Q: The site on this Hpt domain-containing protein from Shewanella indica is mostly helical, with greasy side chains set among charged ones. How can a minibinder cover such a surface without stripping water from charges that have no partner?

The target is: MREQLLHELLNANEADLISLKSALKDGDEDKTKSIAHKIKGAAKIISATSIVKHCEQLEQAETLEEASVYLVTLSNSLEHLAGDIRSYLSSKKKEQMDFAI

The starting binder is: MNSEEEIAKIVFEFLQEKFEEEPYTEERLRKQLAELAEILLSLGESPEVVKEIIKEVFEVLIEIPEHLKKQ

Predicted structure:
């Protein structure tokens, strides 16, 4: 279950980031904020506080120009998170197999 | 009919929705997990399967490594 939940989080963040970039490019402010809100919920599952803050900044953006700035920061943070999750899943599989005692 | 992947998606979407307001506490987590258990039972999962799922979800939420939290 745990590994599947983290895979679902990876898949959701990847898909949502693509949709977020598209919504912002289309100037769809309501959709942009809705997707940022969704990403924030996923980040809270694993207590990714920096990503939560970036999502909140994007939700509170008053202009599309502000949202574009916060999107860059959020995108970078999500890419770092994805790398860390994949690394964790690799070590978790090893721990399950190598558990002594 | 409910595969492990389908169940994981349901669990993820529930947690994603419930966690948007505030960081979880142990008390809030237990309340939310009780709600999740009721949803899974309503979808036709057996009580024994539901207990196993809730146990695993609790372990994920408590034992996420510190480096993931720094993101």
């Amino acid at each position: 279950m745990r590994e599947q939940l983290l895979h679902e989080l990876l898949n959701a963040n990847e898909a949502d980031l693509i949709s977020l970039k598209s919504a912002l490019k289309d100037g769809d402010e309501d959709k942009t904020k809705s997707i940022a809100h969704k990403i924030k919920g996923a980040a809270k599952i694993i207590s990714a506080t920096s990503i939560v803050k970036h999502c909140e900044q994007l939700e509170q953006a008053e202009t599309l120009e502000e949202a574009s700035v916060y999107l860059v920061t959020l995108s970078n943070s999500l890419e770092h998170l994805a790398g860390d999750i994949r690394s964790y899943l690799s070590s978790k599989k090893k721990e399950q197999m190598d558990f002594a005692i | 009919m409910n595969s492990e992947e389908e169940i994981a998606k349901i669990v993820f979407e529930f947690l994603q929705e419930k966690f948007e307001e505030e960081p979880y506490t142990e008390e809030r987590l237990r309340k939310q997990l009780a709600e999740l258990a009721e949803i899974l039972l309503s979808l036709g999962e057996s009580p024994e399967v539901v207990k196993e799922i809730i146990k695993e979800v609790f372990e994920v939420l408590i034992e996420i490594p510190e480096h993931l939290k720094k993101q």

A: Each mutation tests that balance against the reference, the best design so far. All structures and outcomes here come from computational prediction, with no experimental confirmation. Mutated positions always belong to the binder.

Q: V60, in binder helix 3, rests against target R2 and L5. What does V60→Q do?

A: It is predicted to be neutral. Glutamine gives up L5 but touches target M1 and R2 and hydrogen bonds to the R2 backbone, apparently an even trade.

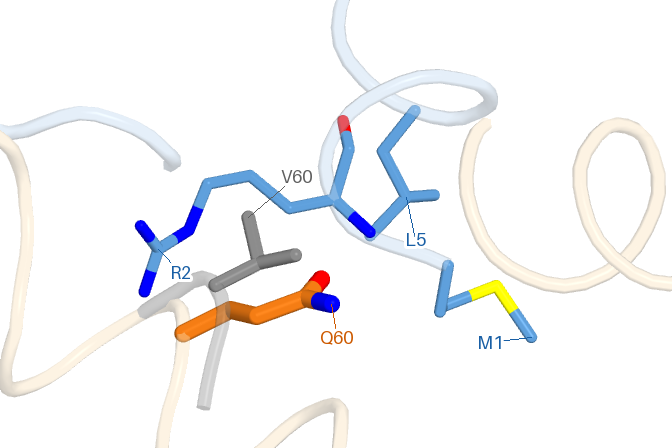
V60→Q beside target M1, R2 and L5, with the old side chain gray, the new one orange and target residues blue. Dashes in these pictures mark polar contacts in a single prediction; the discussion ignores those that don't recur across predictions.

Q: I64, further along that helix, touches target I46. What about I64→D?

A: Predicted affinity falls sharply, and the variant has no reliable pose. A carboxylate probably pays heavily to shed water beside a hydrocarbon side chain.

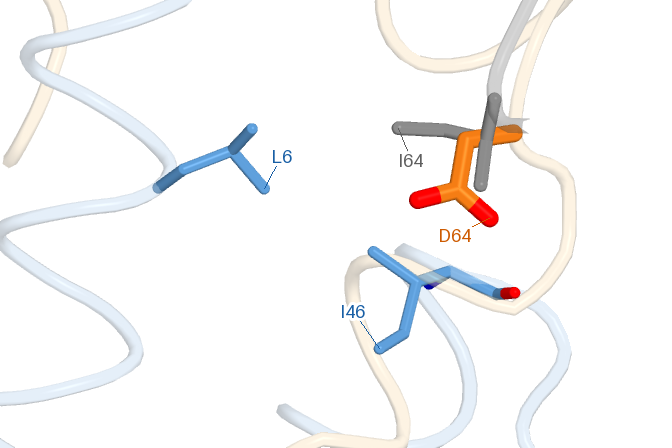
I64→D laid onto the earlier pose, with target L6 and I46.

Q: And V60→E, again replacing the valine against target R2 and L5?

A: The ranking hardly moves. Glutamate makes the same contacts as glutamine, so position 60 seems to tolerate a charge, perhaps because a long side chain can keep its tip in water.

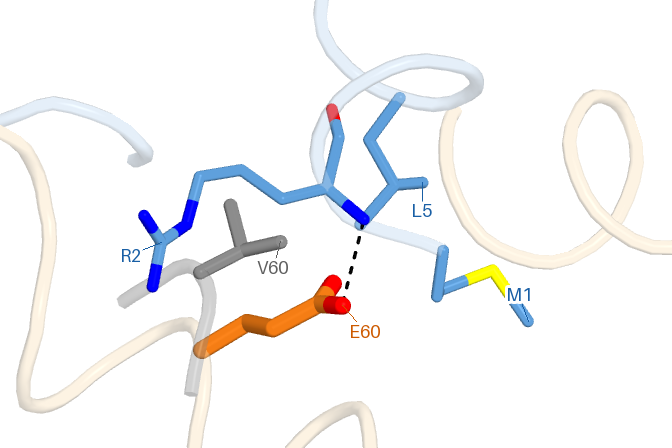
V60→E with target M1, R2 and L5.

Q: E4, in helix 1, touches target Q4 and hydrogen bonds to the target M1 backbone, while E63, in helix 3, forms a salt bridge with target R2. How do E4→N and E63→F fare together?

A: The pair is predicted to be neutral. N4 only grazes target Q4, and F63 lies against target Y88. Aromatic contact may offset the lost polar bonds.

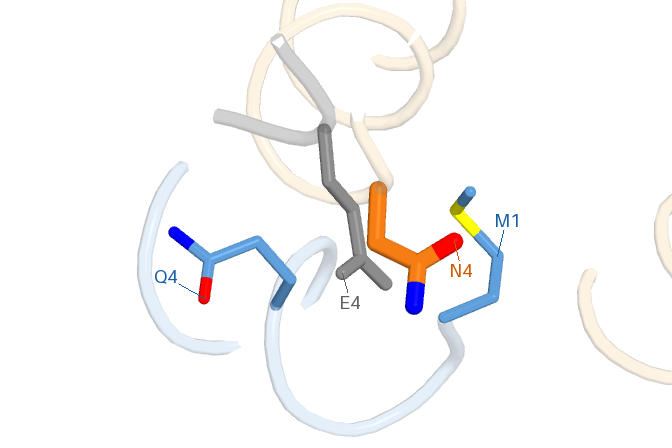
E4→N with target M1 and Q4.

Q: In helix 1, A8 touches target Q4. Q16 meets target K38, G41 and A42 and hydrogen bonds to the K38 backbone. What follows from A8→F with Q16→L?

A: The variant ranks worse, and its pose is uncertain. Phenylalanine may crowd a small space, and leucine cannot make that hydrogen bond, but either mutation could be responsible.

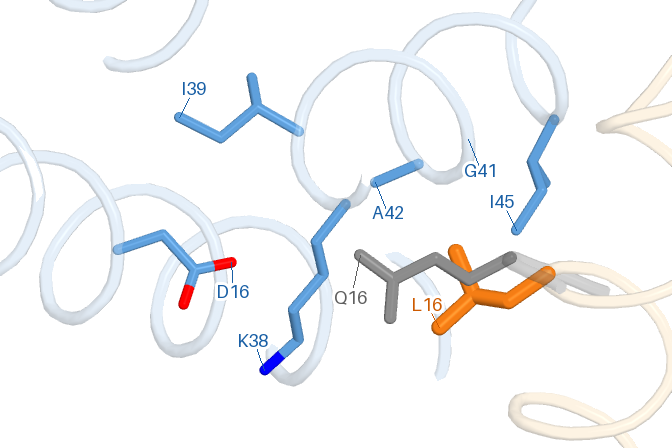
Q16→L with target K38, G41, A42 and nearby residues.

Q: I64 touches target I46, and the binder's terminal Q71 touches target L81 and hydrogen bonds to target D84. What of I64→M with Q71→N?

A: Predicted affinity rises, and this becomes the reference. M64 stays against I46. N71 keeps the D84 bond, adds hydrogen bonds to the backbone of target S50, I51 and L81, and touches I51 and L81. Binder L68 also reaches target L6, although E63 loses its salt bridge to target R2. A flexible hydrophobe and a better anchored tail are both plausible contributors.

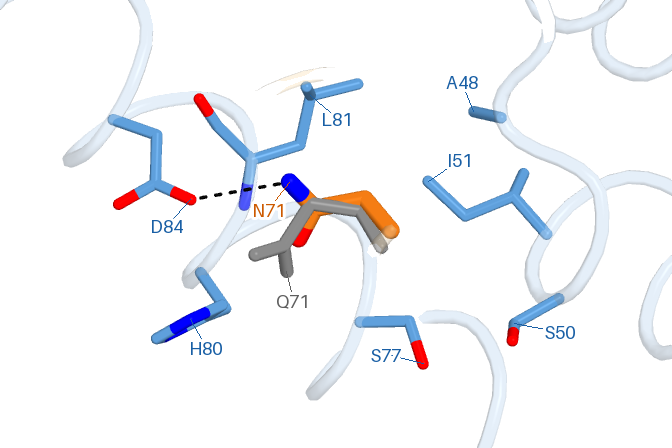
Q71→N with target S50, I51, L81, D84 and their neighbors.

Q: L15, in helix 1, lies against target I45, and E56, in helix 3, against target M1. What happens with L15→E and E56→D?

A: The modelled interface deteriorates badly, leaving no dependable pose. A charge pressed against I45 is the likelier cause, though shortening residue 56 may matter too.

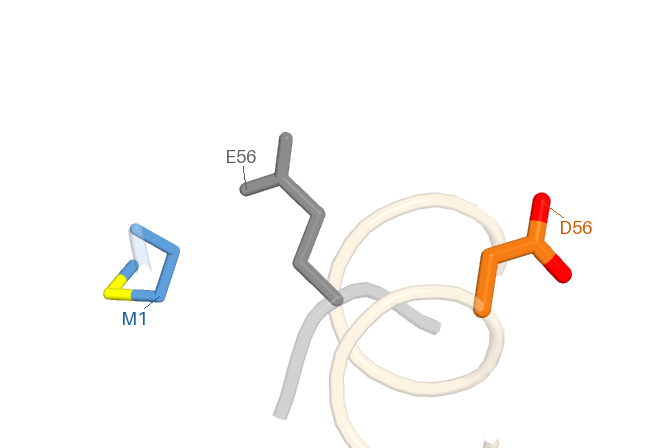
E56→D laid onto the earlier pose, with target M1.

Q: F12, in helix 1, spans target E8, L9, A12, A42 and I45, while I53, in helix 3, just brushes target M1. How about F12→V with I53→H?

A: Predicted affinity is about unchanged. V12 retains only target E8 and L9, while H53 and binder I7 settle against M1. Those gains may compensate, or the ring may matter less than its reach suggests.

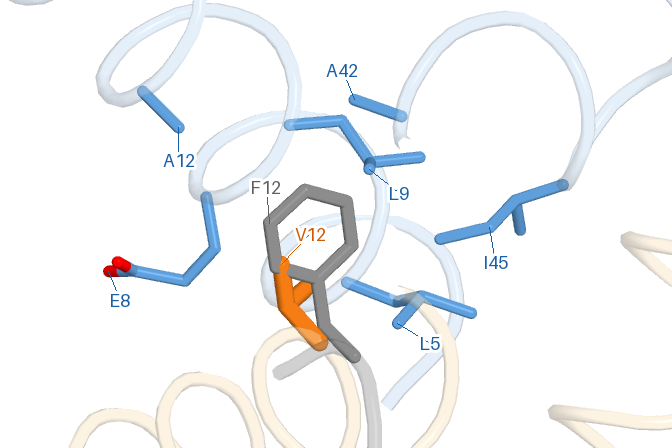
F12→V with target L5, E8, L9, A12, A42 and I45.

Q: Y24, in the loop after helix 1, has no lasting contact with the target. What does Y24→R do?

A: It is predicted to be beneficial and joins M64 and N71 in the reference. Arginine hydrogen bonds to the backbone of target K44 and I45. Its length and hydrogen bond donors probably suit the carbonyls exposed near the end of that target helix. Helix 1 also gains contacts with target M1 and L5, while helix 3 loses some.

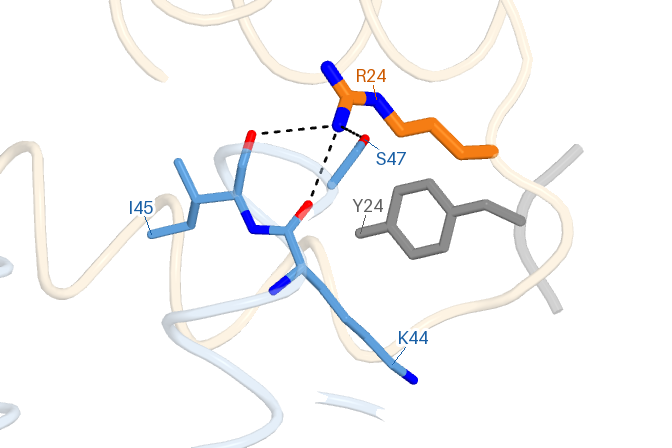
Y24→R with target K44, I45 and S47.

Q: L68, in helix 3, sits among target I46, A48, L81 and D84. What is expected of L68→F?

A: It ranks about level with the reference. The ring gives up A48 and reaches target L6, I85 and Y88, but helix 1 loses contacts with target M1 and L5. Extra bulk seems to redistribute contact without adding benefit.

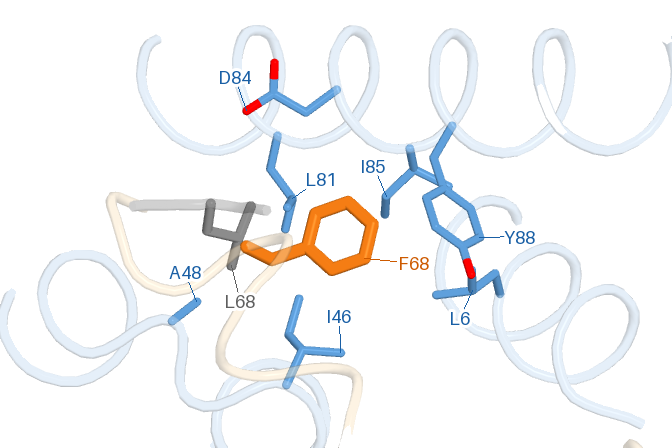
L68→F with target L6, I46, A48, L81, D84, I85 and Y88.

Q: E63 now touches and hydrogen bonds to target Y88 and forms a salt bridge with target K92. Suppose E63→W accompanies L68→F, which replaces the leucine by target I46 and L81?

A: The combination is predicted to be neutral. W63 lies against target R2, L6 and Y88, and F68 sits much as it does alone. A broad ring can apparently stand in for the glutamate's polar bonds.

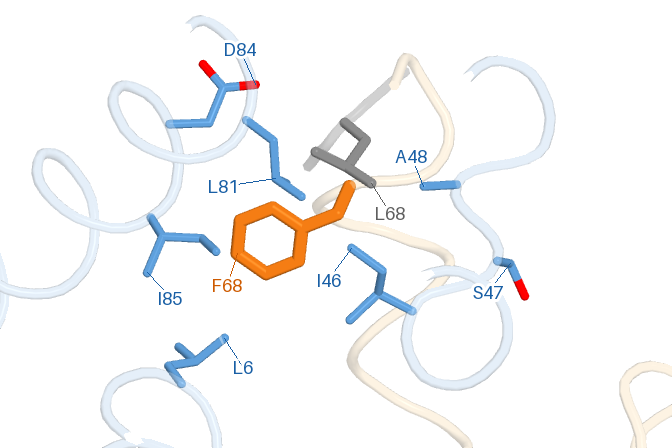
L68→F with target L6, I46, L81, D84, I85 and their neighbors.

Q: E22, in the loop, grazes target K44, and E63 holds target Y88 and K92. What about E22→V with E63→V?

A: These are expected to reduce affinity greatly. V22 still only grazes K44, and V63 has no stable contact. Valine offers neither glutamate's charge nor an aromatic ring's reach, which points toward position 63, though position 22 may share the cost.

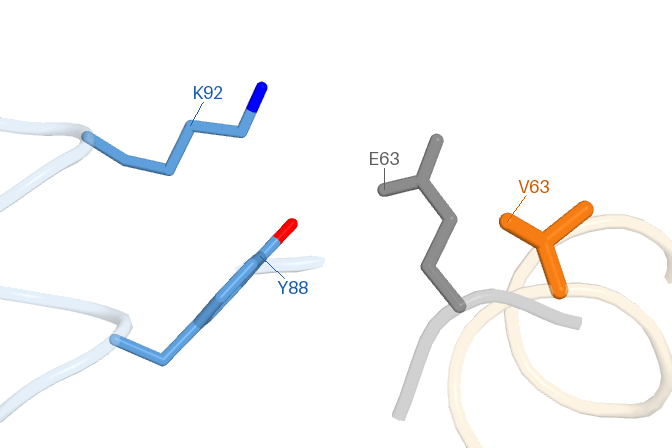
E63→V with target Y88 and K92.

Q: F12 covers the patch around target L9 and I45, and L68 the one around target I46 and L81. How do F12→T and L68→Y fare?

A: The variant ranks far worse and cannot be placed with confidence. Valine and phenylalanine, their close matches in shape, are tolerated at these positions in other variants. That suggests a cost for burying a hydroxyl at one site or both.

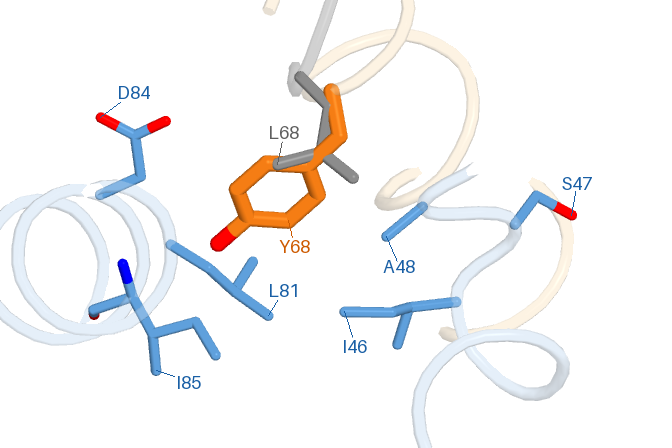
L68→Y with target I46, S47, A48, L81, D84 and I85.

Q: E4 touches target Q4. E20, late in helix 1, touches and hydrogen bonds to target H37 and has a backbone hydrogen bond with target K44. What do E4→K and E20→L bring?

A: The modelled interface improves, and both mutations enter the reference. K4 still touches target Q4, while L20 lies across target H37, K40 and G41. Leucine plausibly suits the flat surface offered by a histidine ring, a lysine's hydrocarbon stem and a glycine. This pair alone cannot apportion the gain.

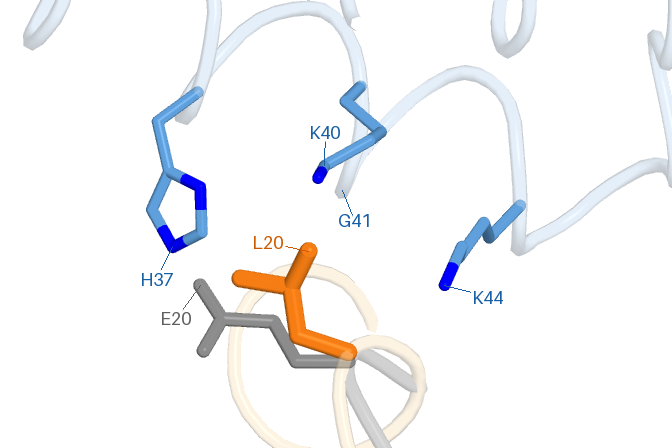
E20→L with target H37, K40, G41 and K44.

Q: L20 covers that surface, and E63 now bridges to target R2 and K92 while bonding to target Y88. What happens with L20→E and E63→D?

A: Predicted affinity falls. The pose shifts, E20 finds no consistent partner, and D63 keeps only a backbone hydrogen bond with R2. Aspartate may be too short to reach the glutamate's partners, and the leucine's coverage is gone as well.

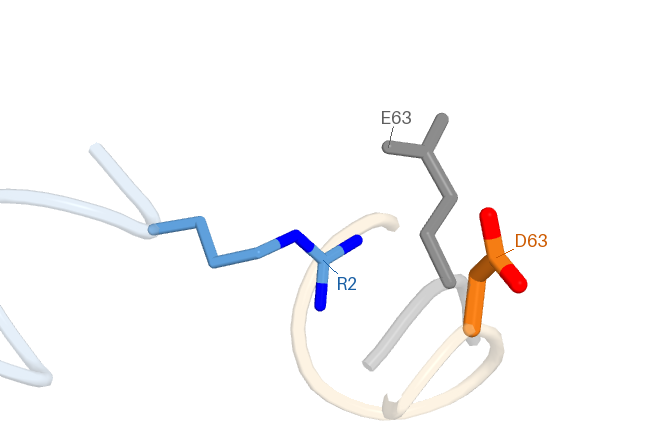
E63→D near target R2, with the old binder laid onto the new pose.

Q: Neither E17, in helix 1, nor L43, in helix 2, makes a persistent target contact. What of E17→K with L43→N?

A: Together they are predicted to be neutral. Neither new residue engages the target, which probably explains the indifference.

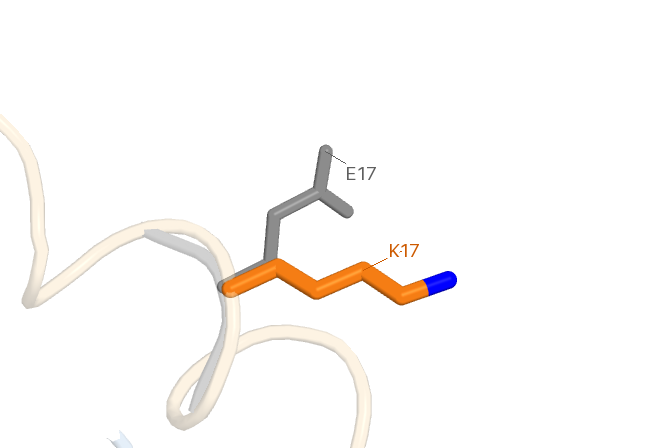
E17→K, with no target residue close enough to draw.

Q: H67, in helix 3, touches target S87 and Y88 and hydrogen bonds to S87 and the backbone of target D84 and Y88. How does H67→Y fare with L20→E, which removes the leucine from target H37, K40 and G41?

A: The variant ranks worse. Y67 keeps the S87 bond and both contacts but loses the backbone bonds, and E20 engages only H37. Both variants that restore E20 decline, which supports leucine there, although each carries another mutation.

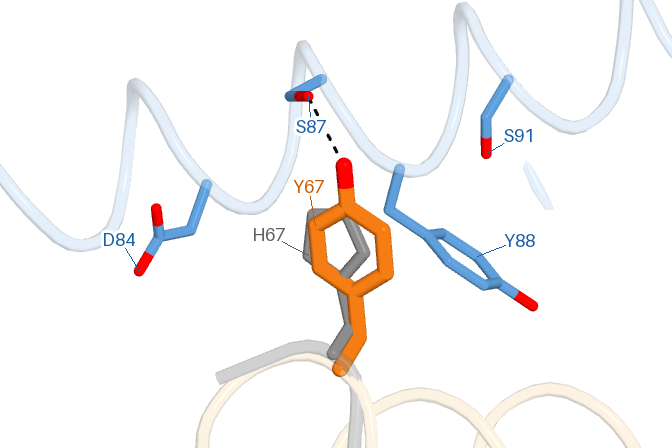
H67→Y with target D84, S87, Y88 and S91.

Q: E22 forms a salt bridge with target K44 in this reference. What does E22→K do?

A: It is predicted to be deleterious. K22 has no settled contact, and binder R24 and E56 lose their hydrogen bonds to the target backbone. Replacing attraction to K44 with like charge probably unsettles the loop.

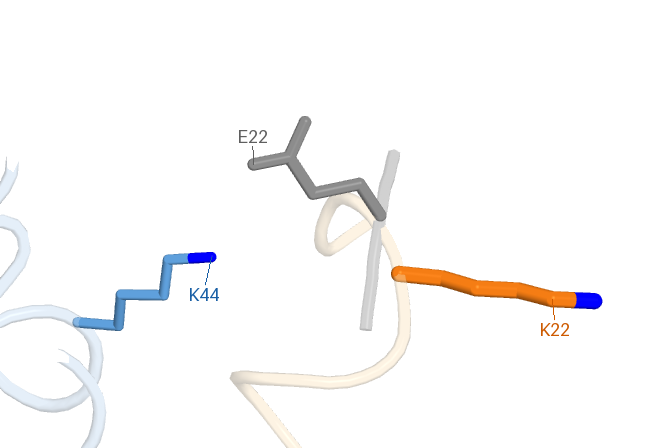
E22→K with target K44.

Q: S42, in helix 2, makes no regular contact with the target. And S42→G?

A: Predicted affinity holds steady. Glycine makes no contact either, so the position appears to lie outside the interface.

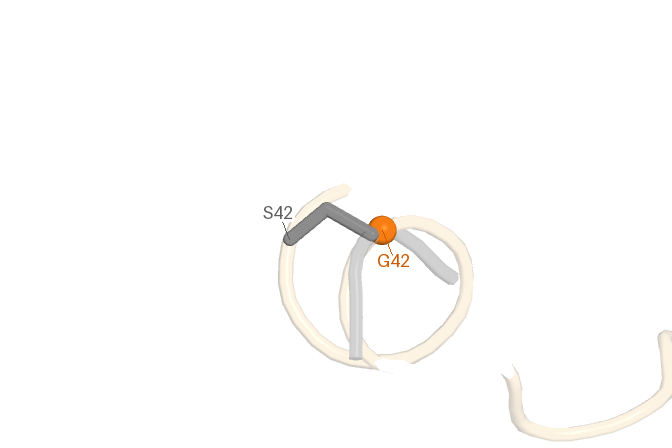
S42→G, with no target residue close enough to draw.

Q: Which design comes out best overall?

A: The one carrying E4→K, E20→L, Y24→R, I64→M and Q71→N. It ranks far better than the start, and its interface is predicted with confidence.

Its sequence is: MNSKEEIAKIVFEFLQEKFLEEPRTEERLRKQLAELAEILLSLGESPEVVKEIIKEVFEVLIEMPEHLKKN

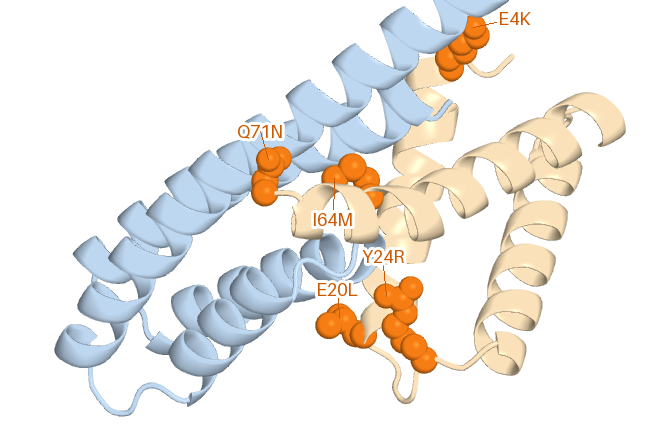
The whole final complex, with the target pale blue, the binder pale orange and side chains that differ from the start as orange spheres.

Q: What does this target want from a binder?

A: The predictions favor a hydrophobic center supplied by helices 1 and 3. Binder F12, L15 and F19 cover target I45 and its surroundings, L20 covers target H37, K40 and G41, and M64 and L68 meet target I46 and its neighbors. Positions 12 and 68 appear to accept different sizes while they stay nonpolar.

Around that center, they favor polar side chains that reach a partner: Q16 and R24 to the target backbone, E22 to target K44, H67 to target S87 and nearby backbone, and N71 to target D84. Position 63 seems to need reach, from glutamate or an aromatic ring, while position 60 is permissive.

They disfavor acid at position 64 and lysine at 22. With less certainty, because the evidence comes from paired mutations, they also disfavor acid at 15 or 20, hydroxyls at 12 or 68, and short side chains at 63.